The starting design is a 69-residue minibinder that lays two helices against a head-tail connector protein from Acidaminococcus.

Starting design: SMAKRRAKLQESLALLRLQFDFLAQFYKNTQKKKAADGGQAAKYQNELDILKSILDTLQMEMDEVKAQL

Target: MTLDEVKQHLRVEGSEDDALITSEIAAAESYVKDAVSSYATLYAGDAGFKAKADMVMLAIVTNLYEDRVGEKKDMGYIIQSMLHQLSLWEG

Predicted structure:
């Protein structure tokens, strides 16, 4: 996922949060990489996996970004469940 | 503004819908695994119970957002 794609989903305008969002995207990818041992191969070669992984990464970035602005709900267990299911990917 | 608040609620609902649909598909897949592998039925039932609890929470959150639209 690109910075611009994530900014569109978050409806963030301007560039003042670009460094924050970039680091949150990197963190989200790290969570998915840690959960899915074949991440690089699947993300590059399986369009279905890529779509699901992007959904999980977007949910993680949204949670991290909303925590910064003080609108956090504790939805961490939902993200943990999504990561667990993604780790079981067979198609 | 009212338009900006409504747009934010619609974005929140869209994300909740994506999370629900994601987990609902894995719920269905786990039901199939349970039916196909009775030897591990208790393991799969534990997974189904956890997923059901999360799906119920997501439905509640979606209903709450819809009520504000």

Every structure and outcome described here is computed rather than measured. On the binder's first helix, L15, L18, Q19, F22, L23 and F26 cover a largely nonpolar target surface that includes M55, A59 and M82, while E11 rests against target R11. On the second helix, E47, L51, I54, L58 and E61 follow the target's stretch between K73 and Q85. Each step alters the best design so far, called the parent.

Step 1 makes the changes Q19I and F22Q. Binder Q19 rests on target M82, and F22 sits among target K52, M55, V56 and M82. Is this variant better, worse or the same as the parent for binding?

Prediction: Worse, so the parent stays. The variant cannot be placed reliably on the target. Putting a polar amide where an aromatic ring met nonpolar side chains is a plausible cause, but the effects of the two changes cannot be separated.

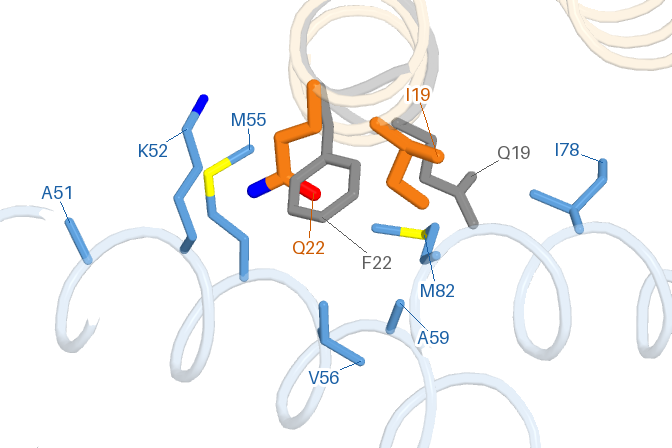
Q19I and F22Q overlaid on the parent's pose near target M55, V56 and M82, with old side chains gray, new ones orange and target residues blue. The close-ups each come from a single predicted structure, whose polar contacts are dashed; the text follows the consensus of the predictions, so the two can differ.

Step 2 tries E47S on the second helix, where the glutamate hydrogen-bonds to target H84. Is the effect on affinity positive, negative or null?

Prediction: Negative, and E47 is retained. No dependable binding arrangement emerges. Serine may be too short to reach the histidine, and it also lacks glutamate's charge.

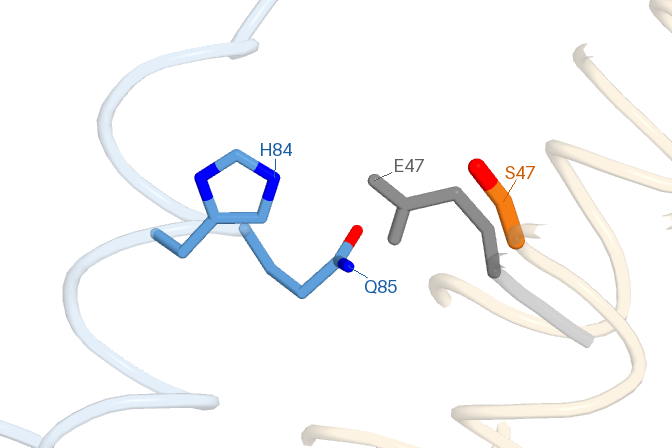
E47S beside target H84 and Q85.

Step 3 is I54D, replacing an isoleucine that lies against target Y77 and I78. If we introduce it, should we expect the binder to improve?

Prediction: Yes, a large improvement is expected, and this variant becomes the parent. D54 gives up contact with target Y77, stays against I78 and gains a hydrogen bond to S81. The site probably suits a short polar side chain that can accept a bond from the serine hydroxyl, despite its greasy neighbours.

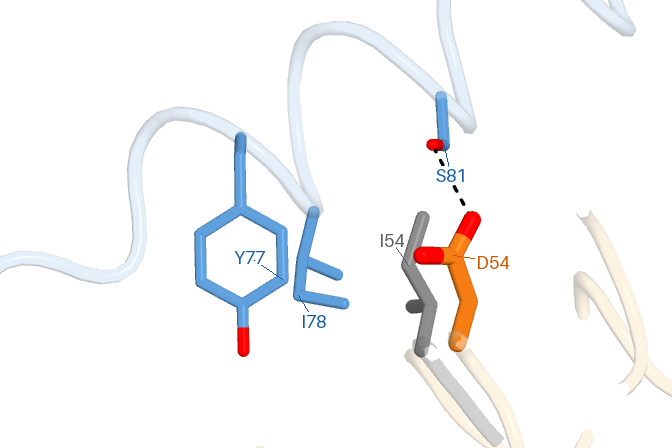
I54D with target Y77, I78 and S81.

Step 4 makes L18A, shortening a leucine that leans on target M55. Would you keep this variant or drop it?

Prediction: Drop it; computed binding suffers badly. A18 still touches target M55, but binder F26 loses its contact with target K52. Binder E11 also ceases to lie near the like-charged target E66, which ought to be a relief. Thinner packing along the first helix may outweigh that benefit in this parent.

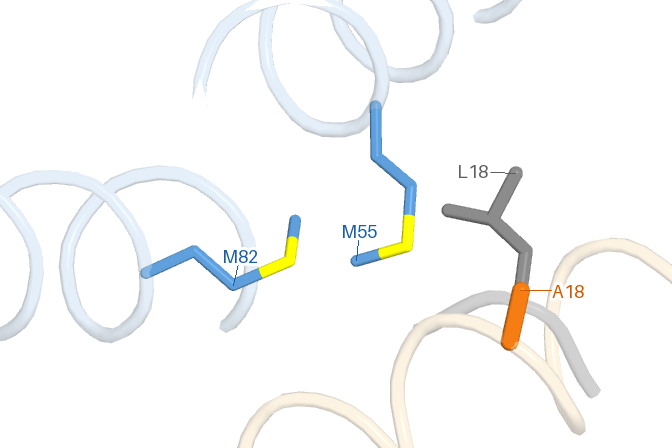
L18A near target M55 and M82.

Step 5 combines E11N and F26G. Binder E11 touches target R11 and lies near E66, while F26 contacts target K52, Q85 and W89. Would you expect the pair to destabilise the complex?

Prediction: No, the complex is likely stabilised, and both changes carry forward. N11 stays against target R11 and hydrogen-bonds to it and to the backbone of L10. G26 only grazes target Q85, and binder Q25 loses a hydrogen bond to target K52. Trading charge repulsion for hydrogen bonds could explain the gain, although neither change is tested alone.

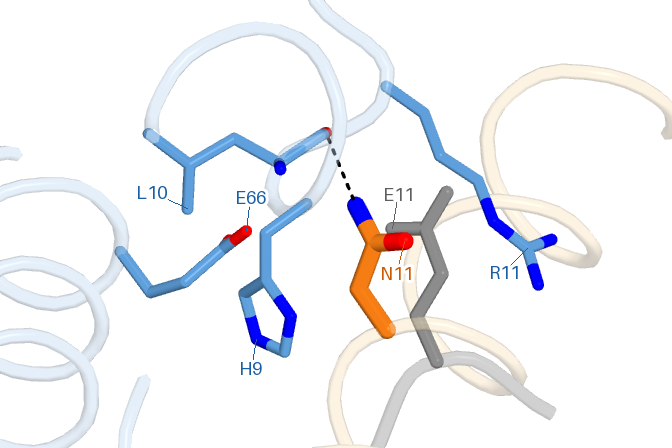
E11N among target H9, L10, R11 and E66.

Step 6 pairs K8L with L15Y. Binder K8 forms a salt bridge with target E71, and L15 rests on target A59 and T62. Do these changes hurt binding?

Prediction: No, modelled binding is essentially unchanged, and the parent stays. Y15 fits against target H9, M55, L58 and A59, hydrogen-bonding to the backbone of M55 and A59. L8 touches target R11, but the salt bridge is gone. Binder N11 also loses its hold on R11, and F22 its contact with target V56. The gains and losses may cancel.

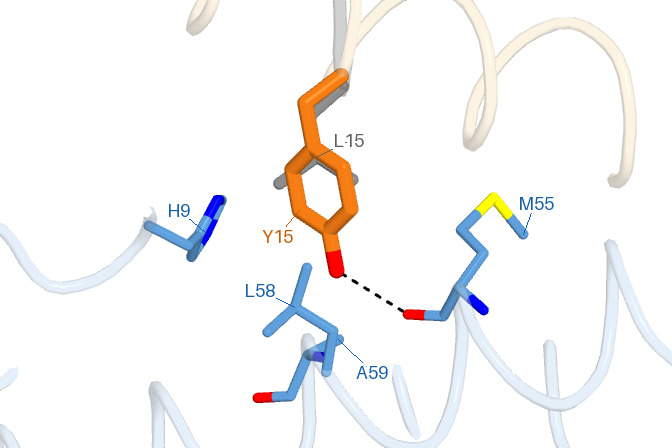
L15Y near target H9, M55, L58 and A59, with the parent overlaid on the variant's pose.

Step 7 introduces Q10W, where the glutamine hydrogen-bonds to target R11. Does the variant bind better than the parent, worse or the same?

Prediction: About the same, so Q10 remains. W10 finds no lasting contact with the target, and binder E61 no longer touches target M75. The glutamine's hydrogen bond appears to contribute little.

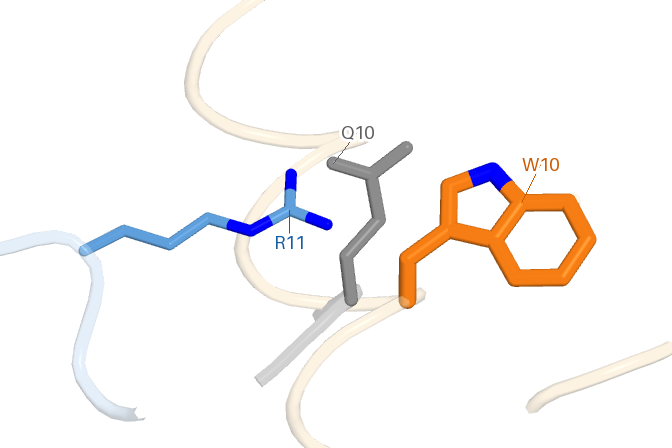
Q10W beside target R11.

Step 8 makes Q19W and G26T. In the parent, Q19 lies against target I78 and M82, and G26 just brushes target Q85. Is their effect on affinity positive, negative or null?

Prediction: Strongly negative, and neither is kept. The variant has no trustworthy placement from which to read contacts. Tryptophan might crowd the surface around target M82, or the branched threonine might fit poorly at position 26.

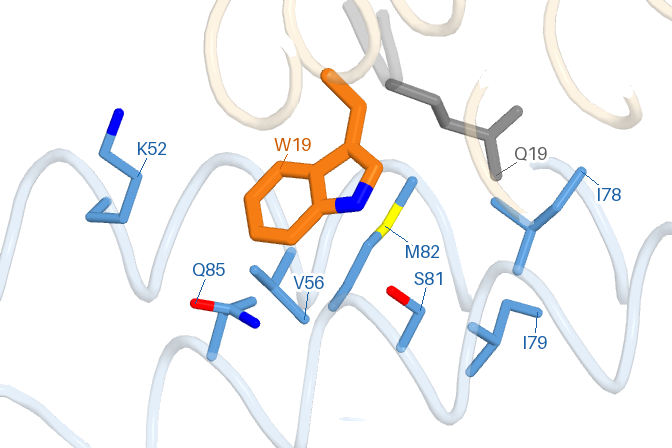
Q19W with target residues including I78, S81, M82 and Q85.

Step 9 is L23W, enlarging a leucine that nestles against target S81 and M82. Should we expect this change to improve the binder?

Prediction: No, expect a steep decline; L23 stays. How the variant would sit on the target is uncertain. A reasonable inference is that this space accommodates leucine but not a broad, rigid indole ring.

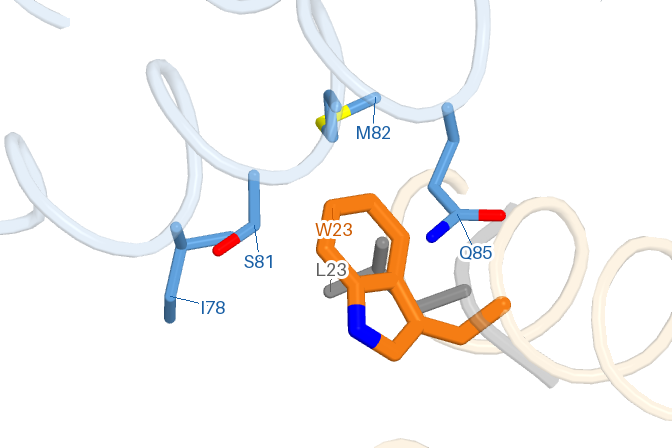
L23W near target I78, S81, M82 and Q85.

Step 10 joins Q10I with F22R. Binder Q10 hydrogen-bonds to target R11, and F22 is surrounded by target K52, M55, V56, M82 and L86. Would you keep the variant or drop it?

Prediction: Drop it; expected binding falls sharply, and no convincing bound arrangement appears. Arginine would bring a positive charge into a mostly nonpolar pocket bordered by a lysine. That makes F22R the likelier cause, though this step does not isolate it.

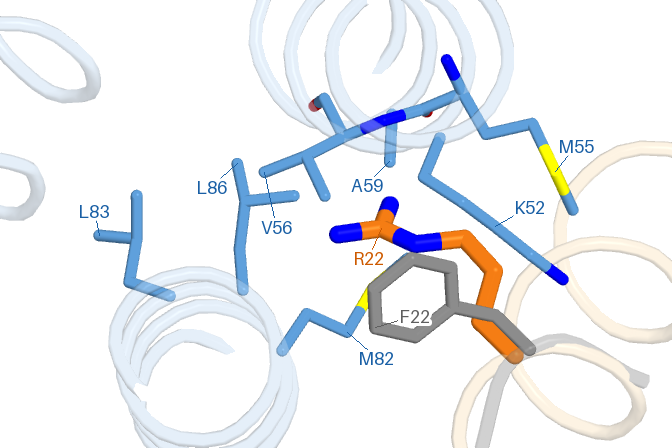
F22R overlaid on the parent's pose among target K52, M55, V56, M82 and L86.

Step 11 makes L18A in the present parent, where the leucine still leans on target M55. Would you expect it to destabilise the complex?

Prediction: No, the complex is likely stabilised, and the variant becomes the parent. A18 keeps its contact with target M55. Binder N11 leaves target R11 to rest on H9 and hydrogen-bond to the backbone of Q8 and H9, while binder L15 loses contact with target T62.

The same change is strongly unfavorable in step 4, and the two parents differ only by E11N and F26G. With those in place, a smaller residue at position 18 may let the helix settle so that N11 meets the target backbone more effectively. A change's value can depend on the sequence around it.

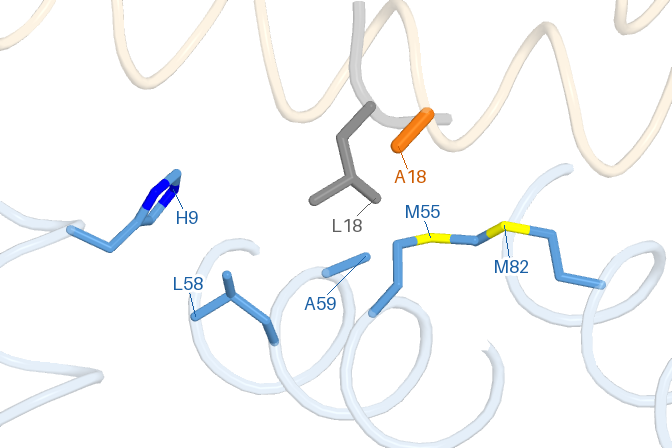
L18A with target H9, M55, L58, A59 and M82.

Step 12 tries F22R alone. The phenylalanine now contacts target K52, M55, V56, M82, Q85 and L86. Does the change hurt binding?

Prediction: Yes, it hurts modelled binding severely, and F22 stays. The variant cannot be positioned with any certainty. Arginine here is enough to cause a large loss without Q10I, which supports the idea that this pocket needs a nonpolar occupant.

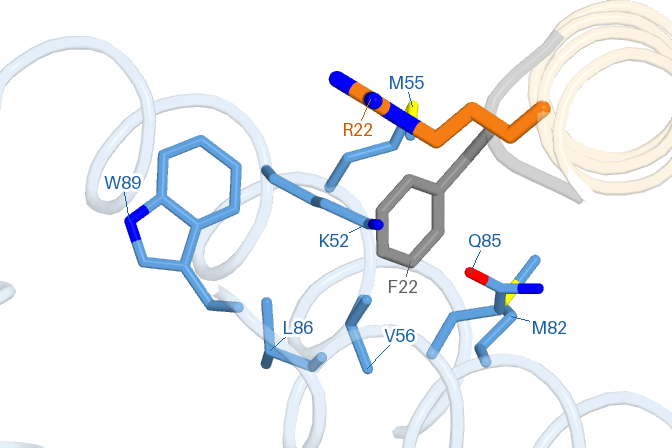
F22R among target K52, M55, V56, M82, Q85 and L86.

Step 13 combines A18R and F22I. Binder A18 touches target M55, and F22 occupies the pocket around target M55, V56 and M82. Is the variant better, worse or the same for binding?

Prediction: Far worse, so the parent stands. R18 still touches target M55, and I22 keeps target K52, M55 and M82 but misses V56, Q85 and L86. Binder L15 and Q19 pick up contacts with target T62 and A59 respectively. However, binder K8 parts from target R11, and N11 loses its packing against H9 and its bond to the Q8 backbone. Isoleucine may underfill the pocket, although the bulky arginine could share the blame.

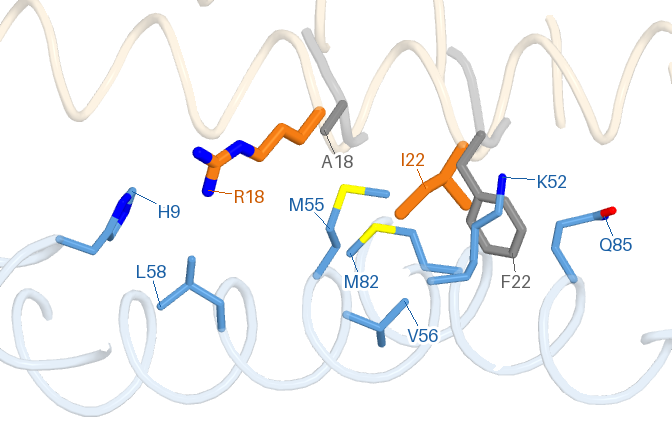
A18R and F22I near target H9, K52, M55, V56 and M82.

Step 14 is K8R, at a lysine that lies along target R11 and forms a salt bridge with E71. Is the effect on affinity positive, negative or null?

Prediction: Essentially null, and K8 is retained. R8 makes the same contacts, suggesting that either long, positively charged side chain serves here.

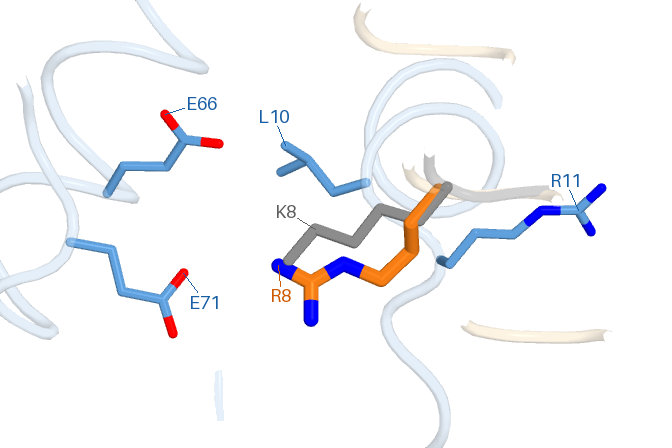
K8R beside target R11 and E71.

Step 15 makes S12V, where the serine has only a glancing contact with target H9. If we introduce it, should the binder improve?

Prediction: No, expect no meaningful change; S12 stays. V12 hardly reaches target H9 either, although binder K8 gains a contact with target L10. Position 12 probably lies too far from the target for this swap to matter.

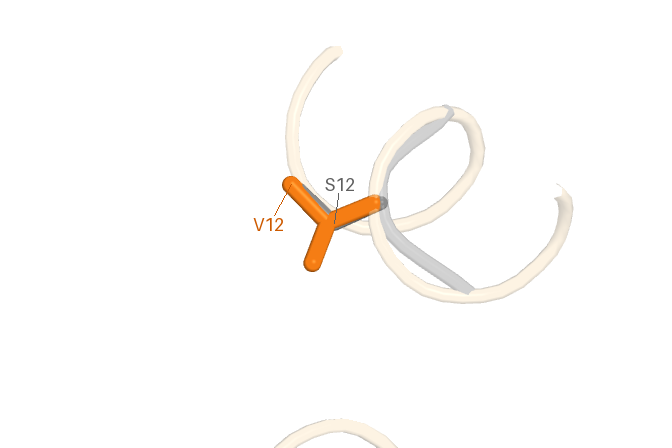
S12V on the binder, with no target residue close enough to be drawn.

Step 16 introduces Q19M, replacing the glutamine that rests on target M82. Would you keep this variant or drop it?

Prediction: Either way; computed binding hardly shifts, so the parent stays. M19 keeps target M82 and also reaches M55 and A59, while binder E61 loses contact with target M75. The contacts do not clearly explain why the added nonpolar packing brings no gain.

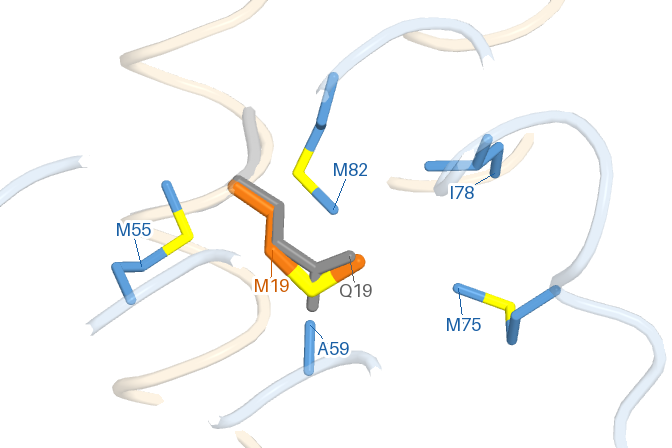
Q19M with target M55, A59, M75, I78 and M82.

The best design overall comes from step 11. It carries E11N, L18A, F26G and I54D, and is predicted to bind far better than the start.

Final design: SMAKRRAKLQNSLALLRAQFDFLAQGYKNTQKKKAADGGQAAKYQNELDILKSDLDTLQMEMDEVKAQL

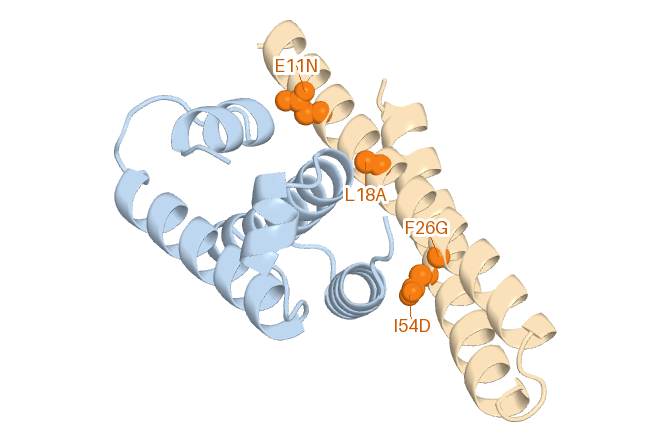
The whole final complex, with the target pale blue, the binder pale orange and the side chains that differ from the start as orange spheres.

The predictions favor a binder whose first helix covers the nonpolar surface around target M55 and M82. Phenylalanine at binder position 22 fills the central pocket, supported by leucines at 15 and 23, and position 19 accepts glutamine or methionine. Alanine is preferred at 18 when N11 and G26 are present, whereas leucine is preferred alongside E11 and F26.

Around that core, the predictions favor well-matched polar groups. An aspartate at binder position 54 bonds to target S81, and a neutral asparagine at 11, introduced together with G26, reaches the backbone of target Q8 and H9. Lysine or arginine at 8 pairs with target E71. In the final model, binder K4 also pairs with target E13, binder E61 and E64 with target K73, and binder T57 and L58 rest on target I78, though no step tests those positions. Glutamate is favored over serine at 47 in the starting design, even though it is not among the final contacts. Positions 10 and 12 appear more forgiving.

The predictions argue against arginine at 22 and tryptophan at 23, each unfavorable alone. Glutamine or isoleucine at 22, isoleucine or tryptophan at 19, arginine at 18 and threonine at 26 also call for caution, although each appears only in a pair of changes.